The target is a VapC45 PIN-like domain-containing protein from Gammaproteobacteria, and the sequence used may represent one domain of it. Its binding site is a largely helical surface of aromatic and aliphatic side chains, interspersed with basic ones.

Target sequence: MRLFIDANLPPALAFALDKLTQPEGHSVSHLTQRFSRSTPDHEWISALATEGEWIVITQDRFKKNDLEKKVFRESGLTAFFLMKGWSSLTYWEKSWKLVRWWPAVIDQAERVQPGASFEIPVNFSGNGKFRQYNY

Starting design, a 66-residue minibinder: QNMTKKEQLQAEMREQVMELMDLGERAKKAQAAGDEAKLPELVGEIREAKRRFYRTAEEFEEEEEQ

Modelled complex:
Amino acid sequence: MRLFIDANLPPALAFALDKLTQPEGHSVSHLTQRFSRSTPDHEWISALATEGEWIVITQDRFKKNDLEKKVFRESGLTAFFLMKGWSSLTYWEKSWKLVRWWPAVIDQAERVQPGASFEIPVNFSGNGKFRQYNY
Amino acid sequence: QNMTKKEQLQAEMREQVMELMDLGERAKKAQAAGDEAKLPELVGEIREAKRRFYRTAEEFEEEEEQ
């Protein structure tokens, strides 16, 4: 699988996760490896959707009737959305909490039907089970 | 003034994530250089650092539930 991490997380964390995940046949890329940090979300979402087979980890920042939310919903991409509370965390808190979730993210991503999306709450819970994200 | 066990475990997890990030950067460099001896060693170090982190995270979660 090809996983993609947006700019809210450090590039070094994405590279570490890439090395942690490579033995299972997966790769992790950071947004800044392919795009400017200033690239509008709809542009990189559309690019990944055109390529297909990407799994995206991104922060849920969408407002009602947001263009990027609509683009994401129509993209057919599988996404794990970092839910409410993640935006108030420090860079380091986001990092260790994502590493905590990571085995569950990989397990779910291996089992998911194409186009399904999931919530990642701040605190690890539910034995690593995910609720579906409702656009 | 003294840190709680929960606070100690959280600080420890932060340090362990920093170590994983550093090892990841070093593994990237070794792979780019084609260093056949260094890359397997770094992968082993990452695997061990991962085990330590998840053990600490489980202890932290147990402390939260008490």

All structures and binding outcomes described here were computed rather than measured.

In the starting model, the binder's first helix laid Q10, M13 and V17 against target W96, and R14, M18 and M21 against target W92. Farther along, binder K28 met target F15, and binder Q31 hydrogen-bonded to target K19. On the second helix, I46 and K50 covered target L20, F53 and Y54 gathered around target V99, and E61 formed a salt bridge with target R100. Each variant was built on the current lead, initially this design, and compared with it.

Once V17→W, E25→V and Q31→N were introduced, the predicted interaction weakened. Binder V17 had rested against target S95 and W96, E25 against target A12, and Q31 had supplied the hydrogen bond to target K19. The variant could not be placed reliably, so its contacts were unknown. Tryptophan may have been too bulky, or asparagine too short to reach the lysine, but the effects could not be separated.

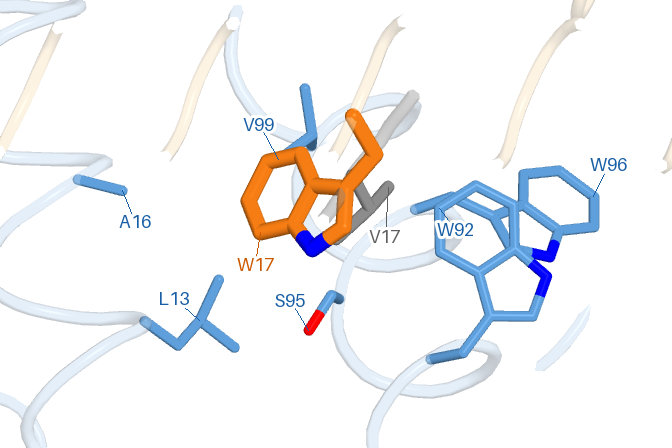
Binder V17→W near target W92, S95 and W96, with the old side chain in gray, the new one in orange and target residues in blue. In every panel, a dashed line is a polar contact in that particular model; some don't hold up in repeat predictions, and the text doesn't count them.

For the variant carrying V17→F and E25→Y, the computed affinity declined, and no dependable binding geometry emerged. An aromatic ring had again replaced the compact valine beside target S95 and W96. That suggested limited room there, although the tyrosine introduced near target A12 could also have been responsible.

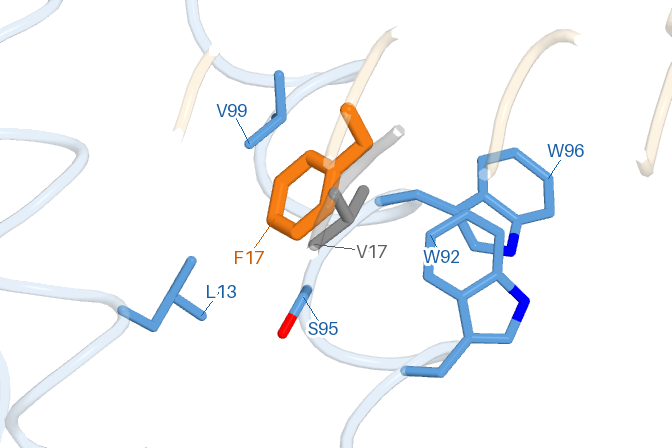
Binder V17→F beside target S95, W96 and V99.

With E64→I, binding was likely to be comparable. Neither side chain made a lasting contact with the target from this position near the binder's C-terminus, which probably explained the indifference. Elsewhere, binder L20 gained a contact with target L20, without evident benefit. The replacement was not kept.

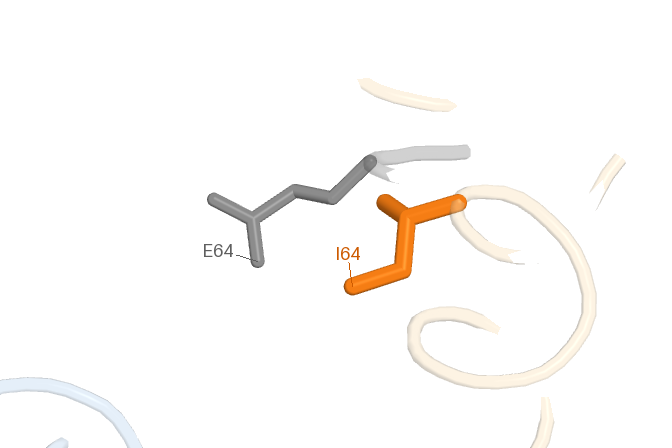
Binder E64→I, with no target residue near enough to be drawn.

Together, R14→H, F53→V and A57→E were expected to weaken binding. Binder R14 had lain against target W92, F53 had spanned target W96, V99 and R100, and A57 had only grazed that arginine. The new arrangement was uncertain. Valine would cover far less surface than phenylalanine, a plausible cost, though none of these replacements was tested alone.

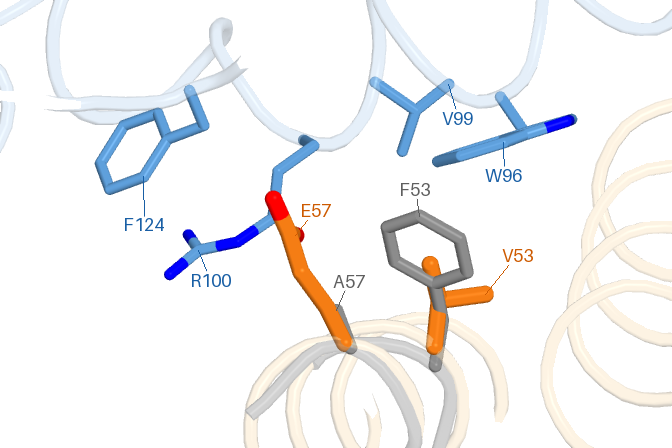
Binder F53→V and A57→E, overlaid on the lead's pose, near target W96, V99 and R100.

The computed verdict on M13→F, Q31→Y and E61→Y was poorer binding. These replacements altered the binder's methionine contact with target W96, its hydrogen bond to target K19 and its salt bridge to target R100, and left no trustworthy model of the complex. Tyrosine cannot supply glutamate's charge, but any of the new rings might also have fitted badly.

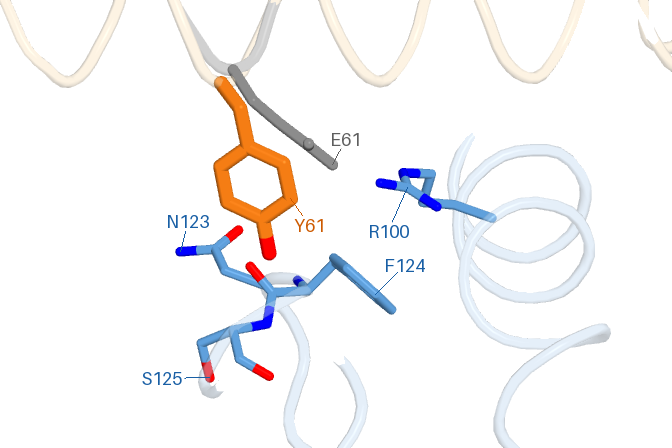
Binder E61→Y, overlaid on the lead's pose, near target R100 and F124.

On its own, A57→P seemed to hurt predicted binding. The alanine had made only marginal contact with target R100, and the proline variant had no well-defined placement. Proline lacks a backbone amide hydrogen and tends to bend helices, so it probably disturbed the segment carrying binder F53, Y54 and E61.

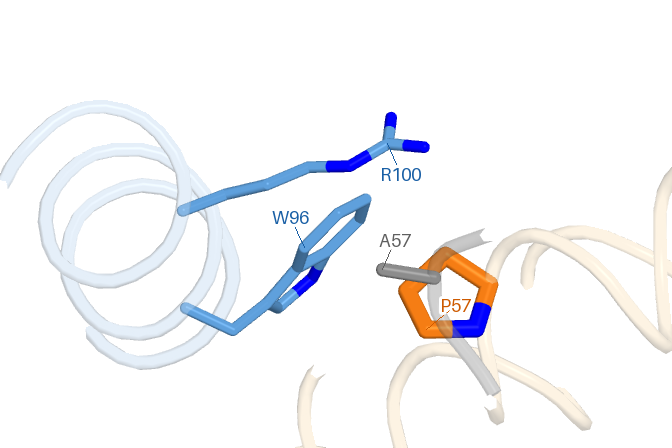
Binder A57→P near target W96 and R100.

After R14→D and E61→Q were introduced, the modelled interaction weakened, and the binder's position became uncertain. Aspartate lacks the long side chain that arginine had laid against target W92. Glutamine preserves glutamate's shape but loses the charge that had paired with target R100. Either loss could have mattered.

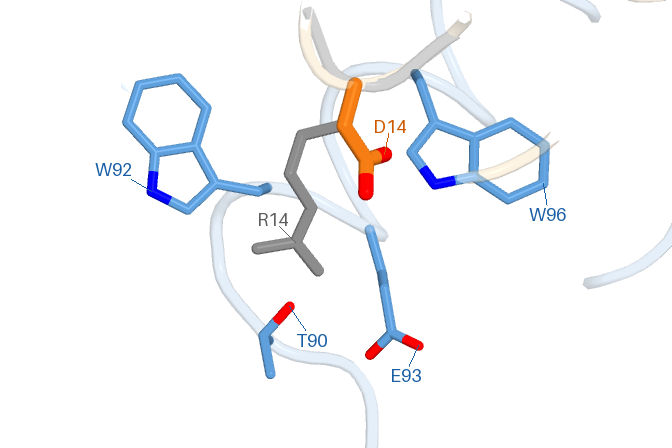
Binder R14→D, superimposed on the lead's pose, near target W92, E93 and W96.

For the M13→Q variant, predicted affinity declined. Binder M13 had pressed against target W96, whereas the glutamine's contacts could not be established. The two side chains are similar in length, so the result suggested that this tryptophan was better served by a nonpolar thioether than by an amide, which is costly to remove from water.

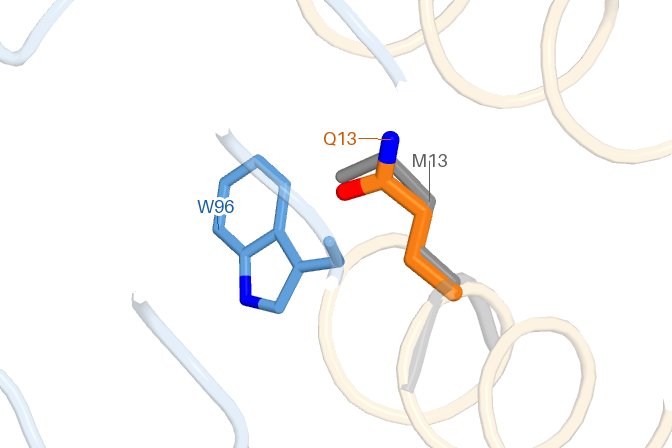
Binder M13→Q, superimposed on the lead's pose, beside target W96.

With E61→I alone, binding was predicted to be poorer. The glutamate had both touched target R100 and paired with its charge, and without it no reliable complex was obtained. Together with the tyrosine and glutamine variants, this pointed to a need for an acid at binder position 61, although isoleucine's lower helix propensity may have contributed.

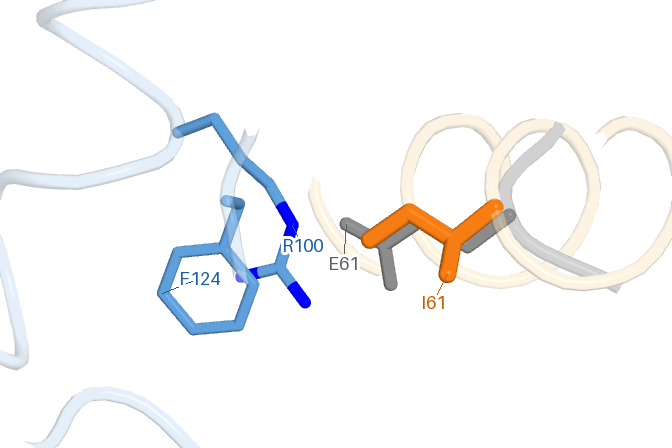
Binder E61→I, overlaid on the lead's pose, near target R100 and F124.

The pairing of Q10→S and L20→F was expected to leave binding about as it was. Binder L20 had only skimmed the surface, while phenylalanine reached target L13, A16, L17 and L20, and binder M21 gained target S95. However, serine retained little of the glutamine's contact with target W96, and binder A27 lost target K19. Gains and losses may have cancelled, and neither replacement was carried forward.

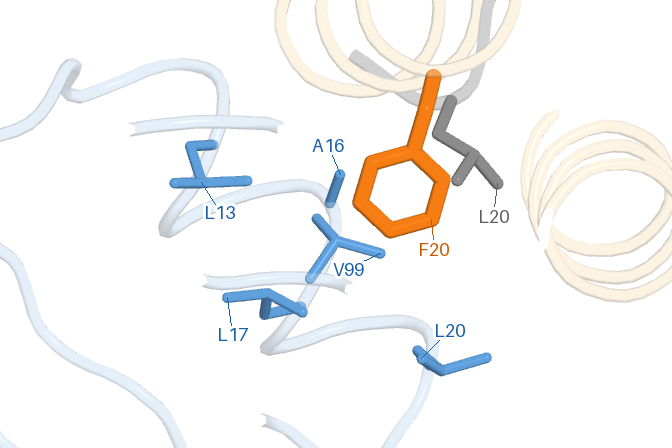
Binder L20→F among target L13, A16, L17 and L20.

For A57→R with F60→D, the verdict was worse predicted binding, with no settled geometry. Binder A57 and F60 had only brushed target R100 and W96, respectively, so lost contacts explained little. The new arginine may have repelled target R100, or the aspartate may have been unwelcome beside the tryptophan.

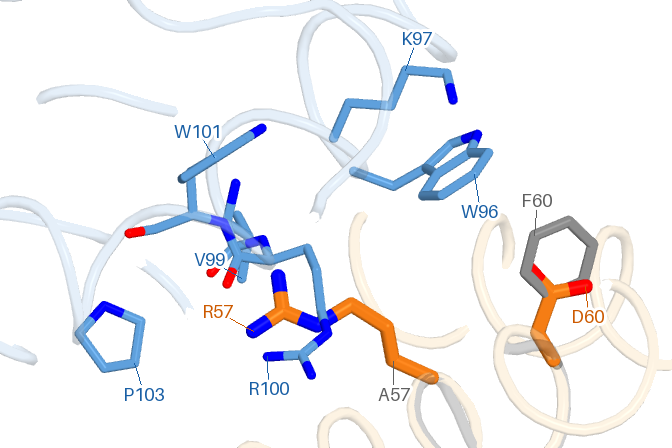
Binder A57→R and F60→D, overlaid on the lead's pose, near target W96, K97 and R100.

The single replacement F53→W appeared to hurt computed binding. Phenylalanine had fitted against target W96, V99 and R100, but the tryptophan variant could not be positioned with confidence. Since the earlier variant containing valine here had also lost ground, the site seemed to suit a side chain of about phenylalanine's size.

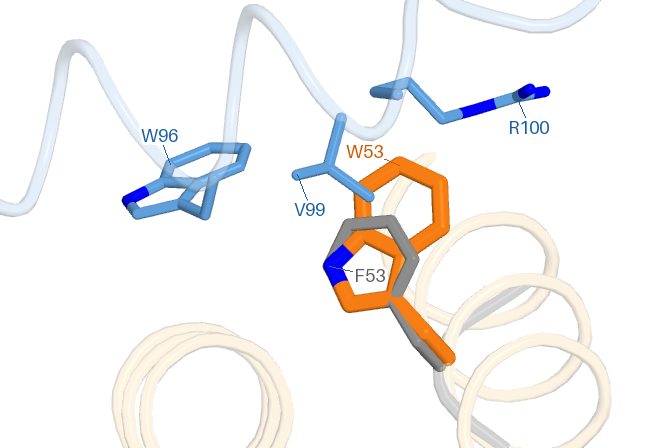
Binder F53→W, superimposed on the lead's pose, beside target W96, V99 and R100.

Once K28→Y was introduced, the predicted interaction strengthened greatly. Like the lysine, tyrosine lay against target F15, and it added a hydrogen bond to target Q33. Binder E25 also gained contact with target F15, and binder M21 with target S95. A phenol probably suited this spot because it offered the phenylalanine an aromatic partner while retaining a polar tip. This variant became the current lead.

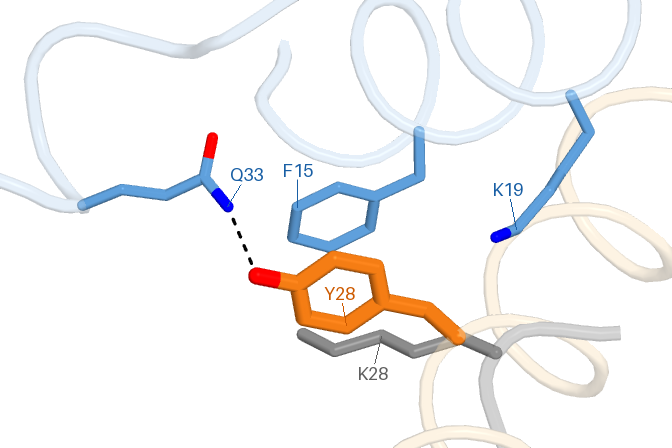
Binder K28→Y with target F15, K19 and Q33.

For the variant combining Q31→W, I46→Y and K50→H, modelled affinity fell sharply. Binder Q31 had hydrogen-bonded to target K19, while binder I46 and K50 had covered the stretch at target K19 and L20. No credible placement remained. Three rings introduced around one patch may have crowded it, but no single replacement could be blamed.

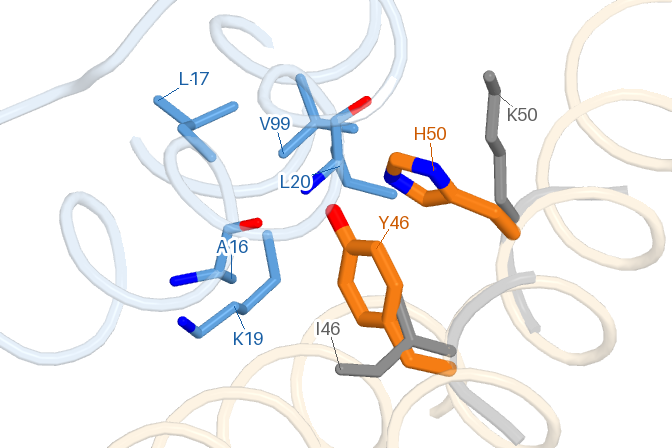
Binder I46→Y and K50→H, overlaid on the lead's pose, near target A16, K19 and L20.

With M13→V and Y28→I, binding was predicted to be far poorer, and the new contacts were unresolved. Isoleucine removed both the ring that had met target F15 and the hydroxyl available to target Q33, while valine shortened the reach toward target W96. Single replacements had already shown both binder positions to be sensitive, so both may have contributed. The current lead kept M13 and Y28.

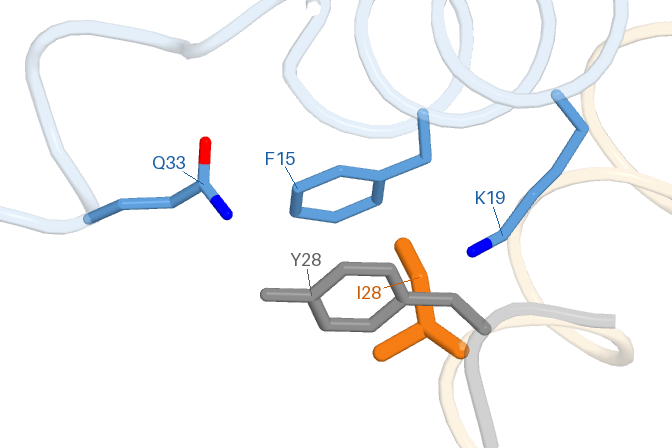
Binder Y28→I with target F15, K19 and Q33.

Made together, Q10→V and E61→D were expected to improve binding. Valine preserved the contact with target W96 using a wholly nonpolar side chain. Aspartate kept the salt bridge to target R100 but gave up a contact that glutamate had made with target F124 in the current lead. Binder K50 also gained a hydrogen bond to the backbone of target L20. The contacts did not clearly explain the gain, but they supported the idea that charge mattered more than length at binder position 61. Both replacements were carried forward.

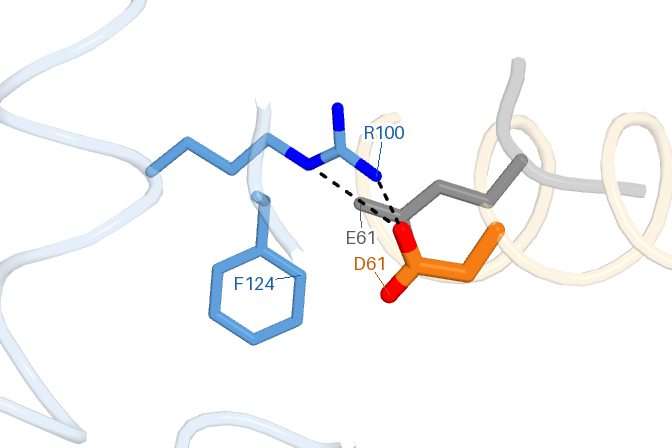
Binder E61→D near target R100 and F124.

The computed verdict on V10→E, M21→T and K50→F was improved binding. Binder K50 had contacted target L20 and hydrogen-bonded to its backbone, whereas phenylalanine traded that bond for a nonpolar patch of target A16, L17, L20 and V99. Binder M21 had touched target A12, L13, Y91, W92 and S95, while the smaller threonine met target P10 and W92. Glutamate, like valine, stayed against target W96.

Elsewhere, binder A27 shifted from target K19 to F15, binder Q31 gained target F15 as binder E25 lost it, and binder V43 reached target K19. Burial of the new phenylalanine was a plausible source of the improvement, but no variant isolated it. All three replacements were kept.

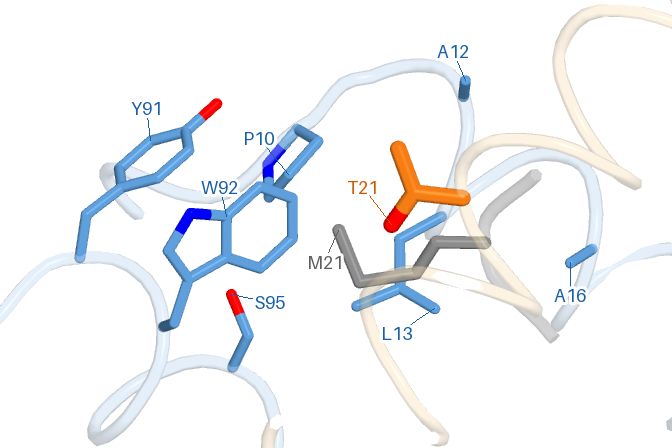
Binder M21→T near target P10, L13 and W92.

That variant was the best overall, and it was predicted to bind far better than the start. Its net replacements were Q10→E, M21→T, K28→Y, K50→F and E61→D.

Final design: QNMTKKEQLEAEMREQVMELTDLGERAYKAQAAGDEAKLPELVGEIREAFRRFYRTAEEFDEEEEQ

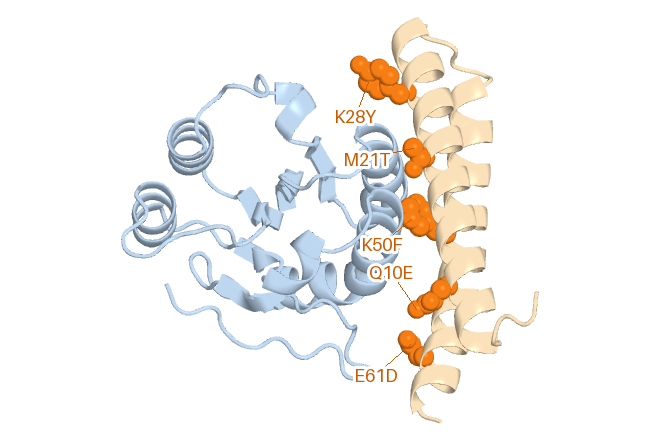
The whole final complex, with the target in pale blue, the binder in pale orange and side chains that differ from the start as orange spheres.

The predictions favored a binder that covered the target's aromatic and aliphatic surface and gave its basic residues polar partners. The clearest gain came from tyrosine at binder position 28 against target F15, a contact that persisted in the final model although the hydrogen bond to target Q33 did not. Around target W96 and V99, they favored binder M13, a compact V17 and F53, with an acid at binder position 61 for target R100. Phenylalanine at binder position 50 and threonine at 21 were supported only in combination, and position 10 accepted varied chemistry.

The final interface also used binder R14 and M18 against target W92, binder I46 against target A16 and K19, hydrogen bonds from binder Q31 and R47 to target K19, and another from binder Y54 to the backbone of target V99, though none of these was tested alone. Within the binder, the predictions argued against glutamine at 13, tryptophan at 53, proline at 57 and loss of the charge at 61. Less directly, they disfavored large rings at 17 and the combined introduction of rings at 31, 46 and 50.